Student: What are the target and the starting design?

Tutor: The target is single-stranded DNA-binding protein from Pricia, possibly just one domain of it: MNAIKNRVQLIGNLGQDPEIVTLESGSKLARFSLATSDYYKNVKGEKVEDTQWHNIVAWGKTAEIVESYLTKGKQVAVEGKLIHRSYENTEGEKKYTTEIRCNELLMLGK

The starting binder is a nanobody, numbered sequentially along its chain: EVQLVESGGGLVQAGGSLRLSCVASGITLSLRSMAWYRQPPGNERDWVATILRDLLLYADSVKGRFTVSRDNAKNTLYLQMNSLEPEDTATYYCWDSRDAIWGQGTLVTVSS

Folding the sequences together gives this model.
Amino acid sequence: MNAIKNRVQLIGNLGQDPEIVTLESGSKLARFSLATSDYYKNVKGEKVEDTQWHNIVAWGKTAEIVESYLTKGKQVAVEGKLIHRSYENTEGEKKYTTEIRCNELLMLGK
Amino acid sequence: EVQLVESGGGLVQAGGSLRLSCVASGITLSLRSMAWYRQPPGNERDWVATILRDLLLYADSVKGRFTVSRDNAKNTLYLQMNSLEPEDTATYYCWDSRDAIWGQGTLVTVSS
Repeated sequence: MNAIKNRVQLIGNLGQDPEIVTLESGSKLARFSLATSDYYKNVKGEKVEDTQWHNIVAWGKTAEIVESYLTKGKQVAVEGKLIHRSYENTEGEKKYTTEIRCNELLMLGK
Repeated sequence: EVQLVESGGGLVQAGGSLRLSCVASGITLSLRSMAWYRQPPGNERDWVATILRDLLLYADSVKGRFTVSRDNAKNTLYLQMNSLEPEDTATYYCWDSRDAIWGQGTLVTVSS
């Protein structure tokens, strides 16, 4: 099944309120950052927190869920796929970004 | 057309048990991440439990008492609720976030 070839599962917390954009077509786009934290002990036995930030993009019905339910700090589970993109900024420099196109969103916690 | 139908609610004494069912149609439940939520009378909807493929997650208030599971052959999600407390009184909903679909809910009333 092709869905398994590019599949990401994350559980984390929103870093800020989502950005919601309504396109001229009427379609909705939502963007938010999701923090995932992991903990390990370094060689000195000290507990260290490793936090990774993920760019989440949602369209359509999923974007409507984001708009309706998600705010800063909300814990969510996201399933989606990795999208590696490039674009050229206003200075002509080629830039690279990694996003997760969200296919499923589950609100956790309160 | 995607539909979720909850059942199994009712009146139960504190300390008792109930098993809720959520029968899905229009989707293949084994391919989805699903969740149970509850809405106590006069309050906001709270998350209860989630099944993410093989990962089971529970709200702190229900850990050790509730178990989420599924029967893929029956396309049904279950919530086994044990050691029920009056604070568990709520309408319980299953949720499919991909299609933004709630079921109609099933009322659980736990009496003292």

All structures and binding outcomes here are computed, and none has experimental support.

Student: How does the nanobody sit?

Tutor: It covers the target's strand around E104 to M107 and a neighbouring helix. In CDR1, S33 hydrogen-bonds to target E104 and touches L106. In CDR2, L52 lies against target Q9 and L106, and R53 is near the similarly charged R7. From CDR3, W95 meets target I65 and M107, S97 meets L106, R98 meets E104, and A100 meets I65. Framework Y37 bonds to the target's M107 backbone, while W47 covers L108 and G109.

Student: What happens with S97W, R98N and A100Y together in CDR3?

Tutor: The predicted effect is strongly negative. The candidate cannot be placed reliably on the target. Large rings may crowd target L106 and I65, where small residues sat, but no single edit can be blamed.

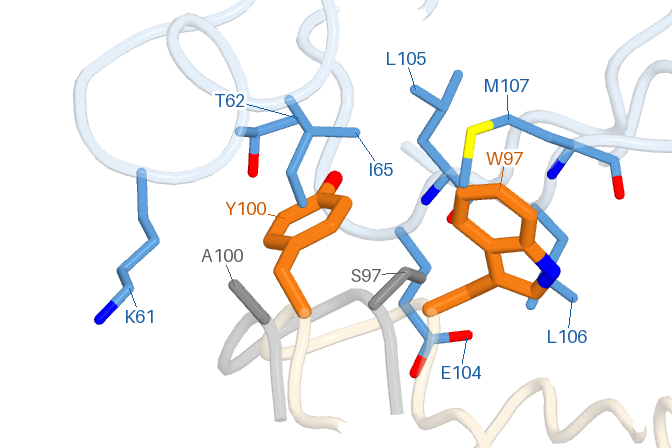
S97W and A100Y are overlaid on the earlier pose near target I65 and L106, with old side chains gray, new ones orange and target residues blue. These views use one predicted model apiece and draw its polar contacts as dashes; a bond that most other predictions lack is treated as absent in the text.

Student: And S33N in CDR1?

Tutor: Its predicted effect is positive, making this the current lead. Asparagine keeps serine's contacts with target E104 and L106 and adds a hydrogen bond to E79, plausibly because its amide reaches farther. Binder S97 also gains a bond to E104.

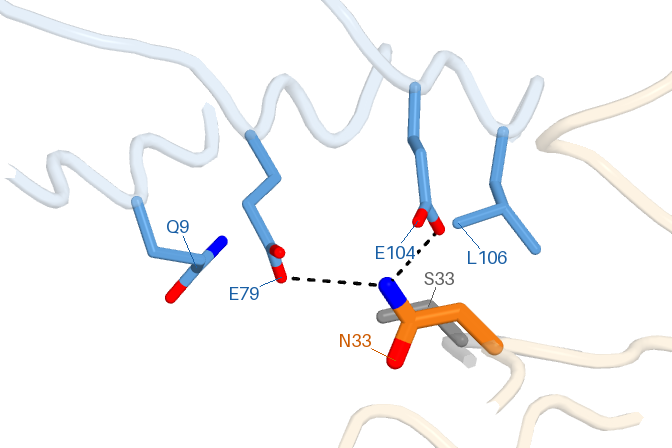
S33N is shown with target E79, E104 and L106.

Student: What about D99W in CDR3?

Tutor: The predicted effect is neutral, so the lead stays. Aspartate only grazes target K61. The tryptophan bonds to K61 through its backbone, which suggests the ring itself adds little.

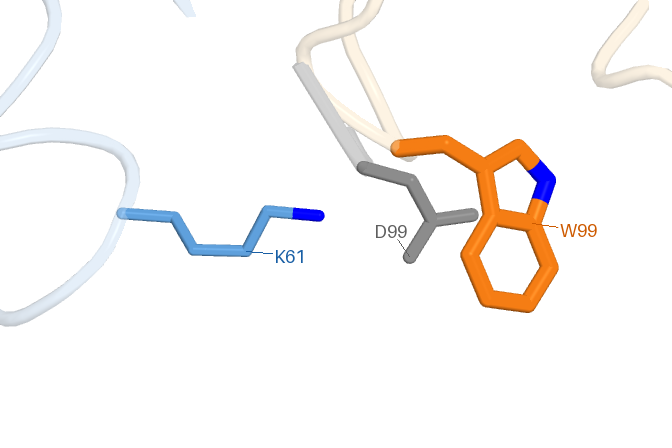
D99W is shown with target K61.

Student: How does L52V in CDR2 fare?

Tutor: It has a negative predicted effect. In the current lead, leucine rests against target Q9 and I11, whereas valine only brushes Q9 and L106. Being a carbon shorter, it probably cannot fill that space.

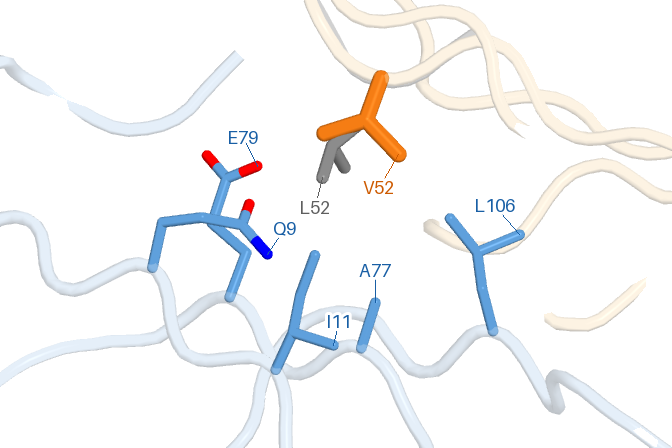
L52V is shown with target Q9, I11 and L106.

Student: What does A35P in CDR1 do?

Tutor: The predicted effect is neutral, and it is not kept. Proline meets target L106 more fully than alanine does, but binder S97 loses its contact there, so the changes may cancel.

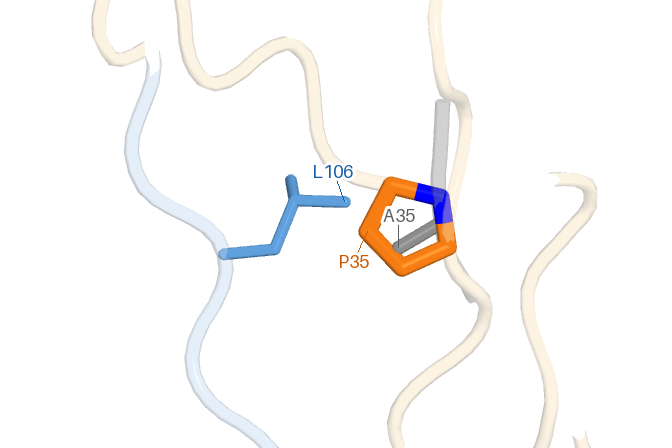
A35P is shown with target L106.

Student: And S97A in CDR3?

Tutor: Here the predicted effect is positive, and S97A joins S33N in the current lead. Serine's hydrogen bond to target E104 goes, and alanine nestles against both E104 and L106. A small nonpolar group may suit this spot better than a hydroxyl, which is costly to strip of water.

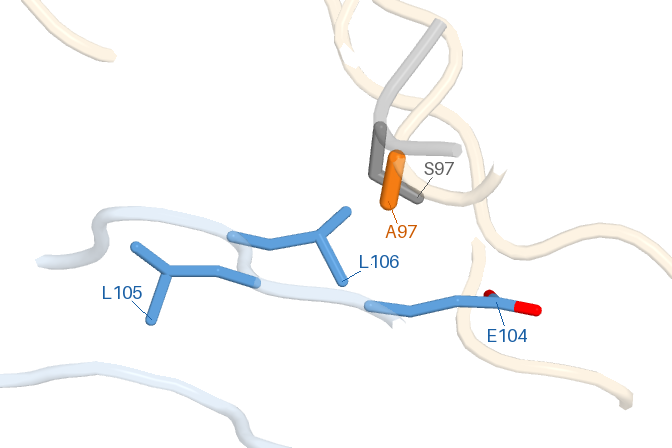
S97A is shown with target E104, L105 and L106.

Student: What about D99N?

Tutor: The predicted effect is neutral, leaving the lead alone. Both residues merely skim target K61, so the charge here seems unimportant.

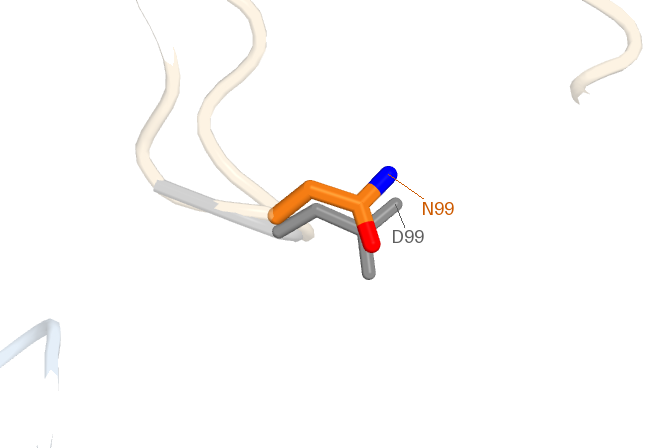
D99N is shown with no target residue close enough to draw.

Student: How does R98Q in CDR3 compare?

Tutor: Its predicted effect is negative. In the current lead, arginine forms a salt bridge with target E104. Glutamine still touches E104 but lacks the positive charge, which likely explains the loss.

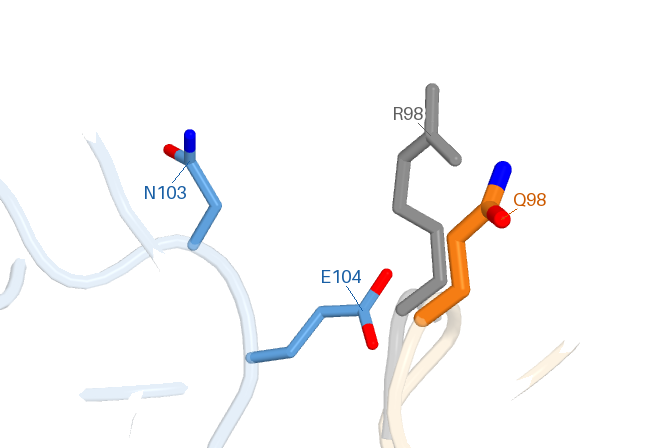
R98Q is shown with target N103 and E104.

Student: What happens with N33Y?

Tutor: A strongly negative effect is predicted. Tyrosine spreads across target Q9, E79, E104 and L106 and has a backbone bond to E104, but asparagine's bond to E79 disappears. The lead's salt bridge from binder R53 to E79 also goes, as does L52's contact with target A77. The ring seems to disrupt a polar network.

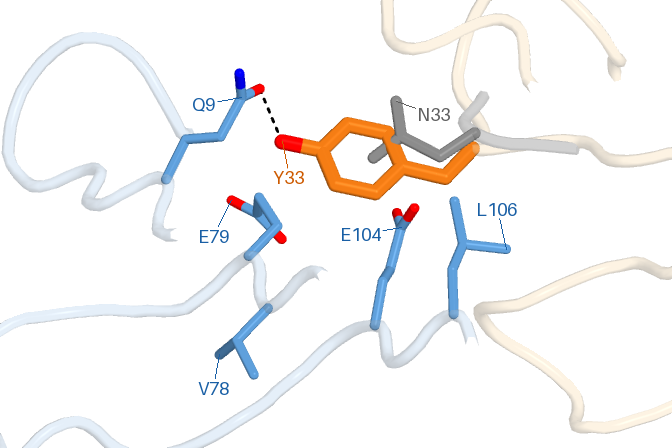
N33Y is shown with target Q9, E79, E104 and L106.

Student: And A35G, L52Y and R98Y together?

Tutor: The predicted effect is strongly negative, and no dependable binding arrangement emerges. The edits replace the leucine lying against target Q9, I11 and A77, remove the arginine paired with E104, and may loosen the backbone at binder position 35. Their shares cannot be separated.

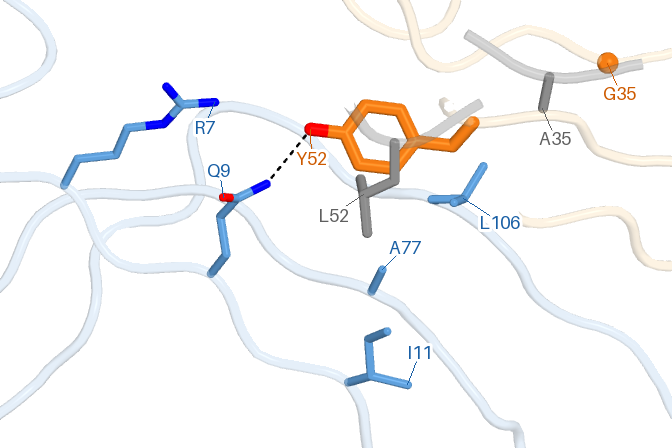
L52Y and A35G are shown with target Q9, I11, A77 and L106.

Student: What about L52V, R53Q and L57P, all in CDR2?

Tutor: This candidate also has a strongly negative predicted effect. Valine leaves target Q9, I11 and A77 for L106, and proline settles against L108, which leucine only grazed. Glutamine removes the like-charge pairing with target R7, but also the salt bridge to E79. Binder N33 loses its bond to E79 and Y37 its hold on M107, suggesting a wider shift.

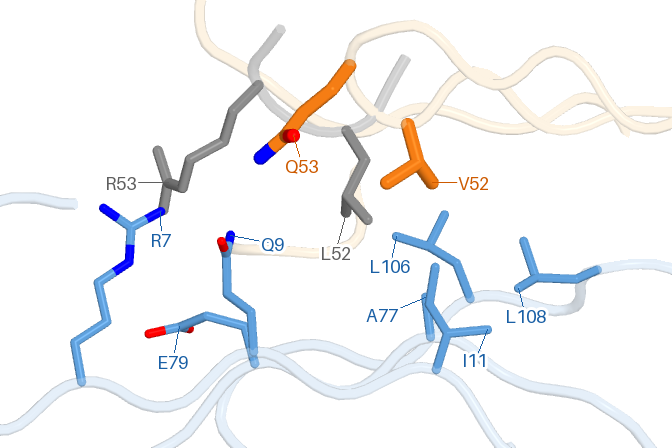
L52V and R53Q are shown with target R7, Q9, I11, E79 and L106.

Student: How about I101L in CDR3?

Tutor: The predicted effect is neutral, and the lead is unchanged. Neither side chain makes lasting contact with the target.

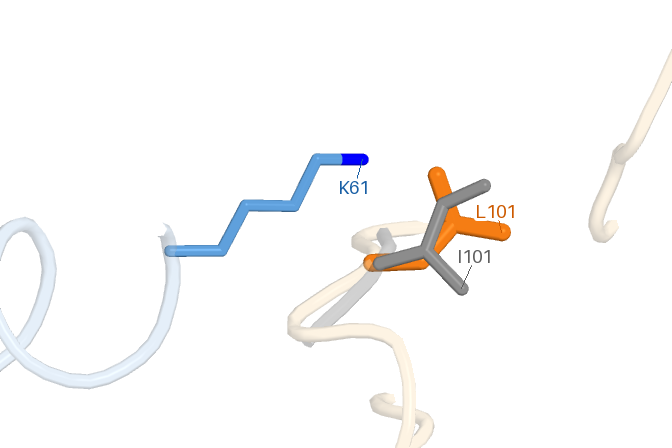
I101L is shown with target K61.

Student: What does N33W do?

Tutor: The predicted effect is negative, though less so than with tyrosine. Tryptophan touches a broad patch, including target A77 and V78, yet N33's bond and R53's salt bridge to target E79 are again lost. The extra surface apparently cannot repay that.

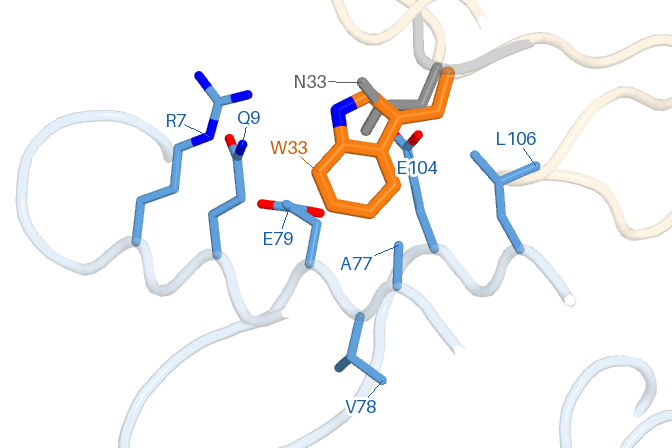
N33W is shown with target Q9, A77, V78, E79, E104 and L106.

Student: And N33S, restoring the starting residue?

Tutor: The predicted effect is neutral, so N33 stays. Serine bonds to target E104 but not E79, while binder R98 picks up a salt bridge to E79. That may compensate, so asparagine's earlier advantage seems to depend on its surroundings, which now include A97.

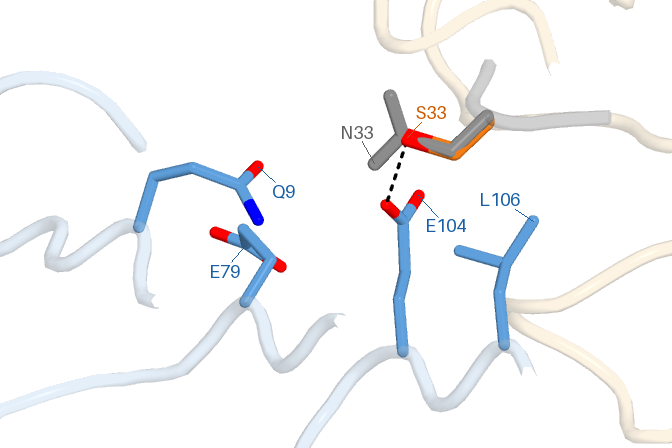
N33S is shown with target E79, E104 and L106.

Student: What about L29S and L31Q in CDR1, with A100V in CDR3?

Tutor: Together they have a positive predicted effect, and all three enter the current lead. Binder positions 29 and 31 have no stable target contact before or after, and valine touches target K61 and I65 just as alanine does. The contacts don't explain the gain. Valine might fit more snugly, or a more polar CDR1 might help, but neither is isolated.

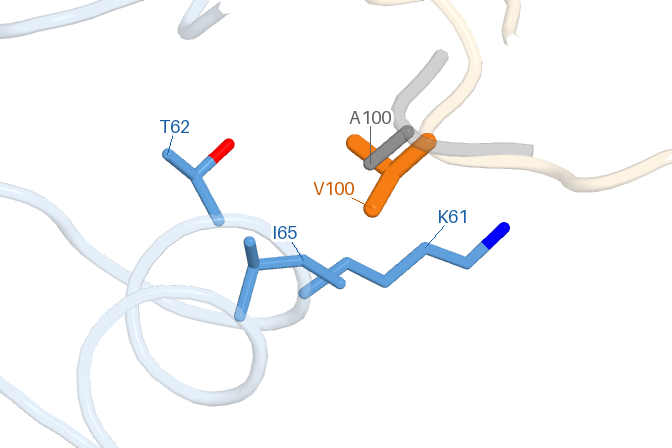
A100V is shown with target K61, T62 and I65.

Student: How do Q31L and N33T in CDR1 fare with L57V in CDR2?

Tutor: Their predicted effect is strongly negative. L31 comes just within reach of target R7 and E104, threonine bonds to E104 but not E79, and valine gives up leucine's contact with L108. Binder R98 gains a bridge to E79, but R53 loses its own, and L52 leaves target Q9. Serine at 33 was tolerated without the E79 bond, so that loss alone is an unlikely explanation.

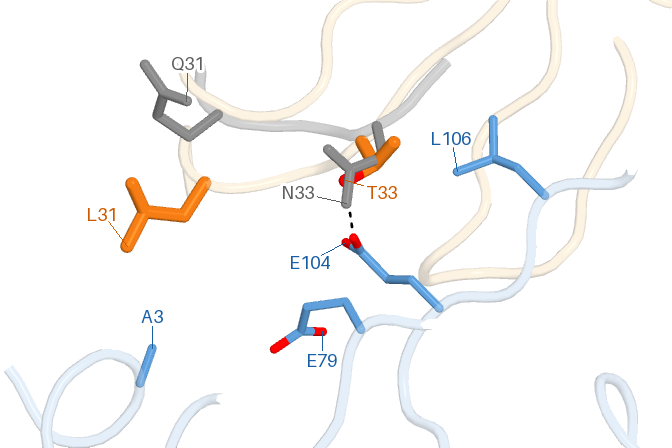
N33T and Q31L are shown with target A3, E79, E104 and L106.

Student: And L52N and L55W in CDR2, with V100D?

Tutor: The prediction is a strongly negative effect, with no trustworthy placement on the target. Polar residues replace the nonpolar ones facing target I11, A77 and I65, and a bulky ring replaces a leucine that just reached I11. Any of these could contribute.

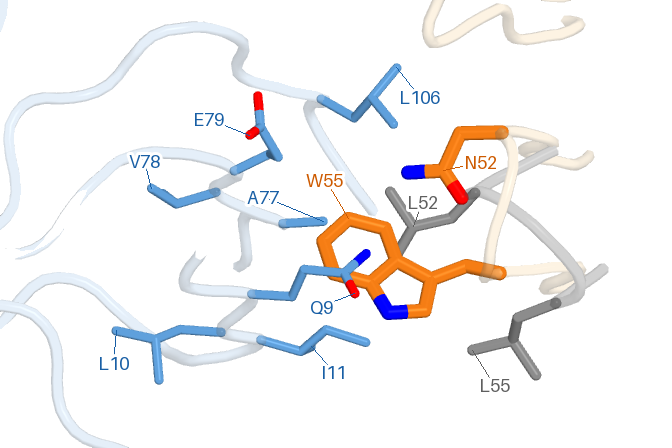
L55W and L52N are shown with target Q9, I11, A77 and L106.

Student: Which design is best overall?

Tutor: The one carrying L29S, L31Q, S33N, S97A and A100V. Its predicted binding is far better than the start's, with moderate confidence in the interface: EVQLVESGGGLVQAGGSLRLSCVASGITSSQRNMAWYRQPPGNERDWVATILRDLLLYADSVKGRFTVSRDNAKNTLYLQMNSLEPEDTATYYCWDARDVIWGQGTLVTVSS

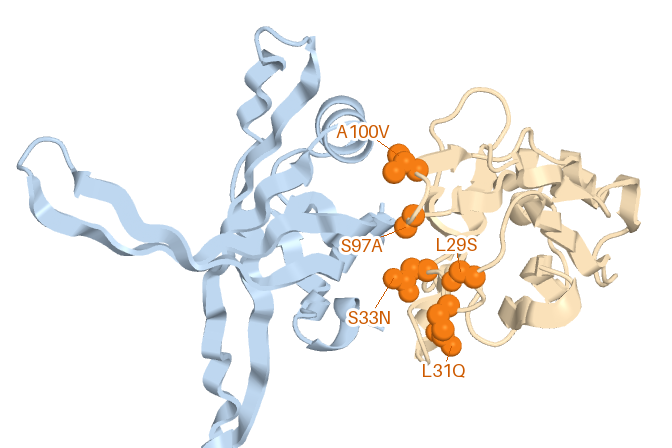
The final complex is shown with the target pale blue, the binder pale orange and the side chains that differ from the start as orange spheres.

Student: So what does this target want from a binder?

Tutor: The predictions favor polar and positive partners for target E79 and E104: a small hydrogen-bonding residue at binder position 33, arginine at 98, and probably arginine at 53, though that is never edited alone. Around them they favor well-fitted nonpolar side chains: leucine at 52 against target Q9, I11 and A77, alanine at 97 against L106, and perhaps valine at 100 against I65.

Binder Y37, W47, L57, W95 and W102 cover the target's L105 to G109 stretch in the final model, though their individual value is untested. Binder positions 35, 99 and 101 tolerate the single edits tried. The predictions disfavor aromatic rings at 33, shortening 52 and removing the charge at 98, and they give reason for caution about changing several contact residues at once.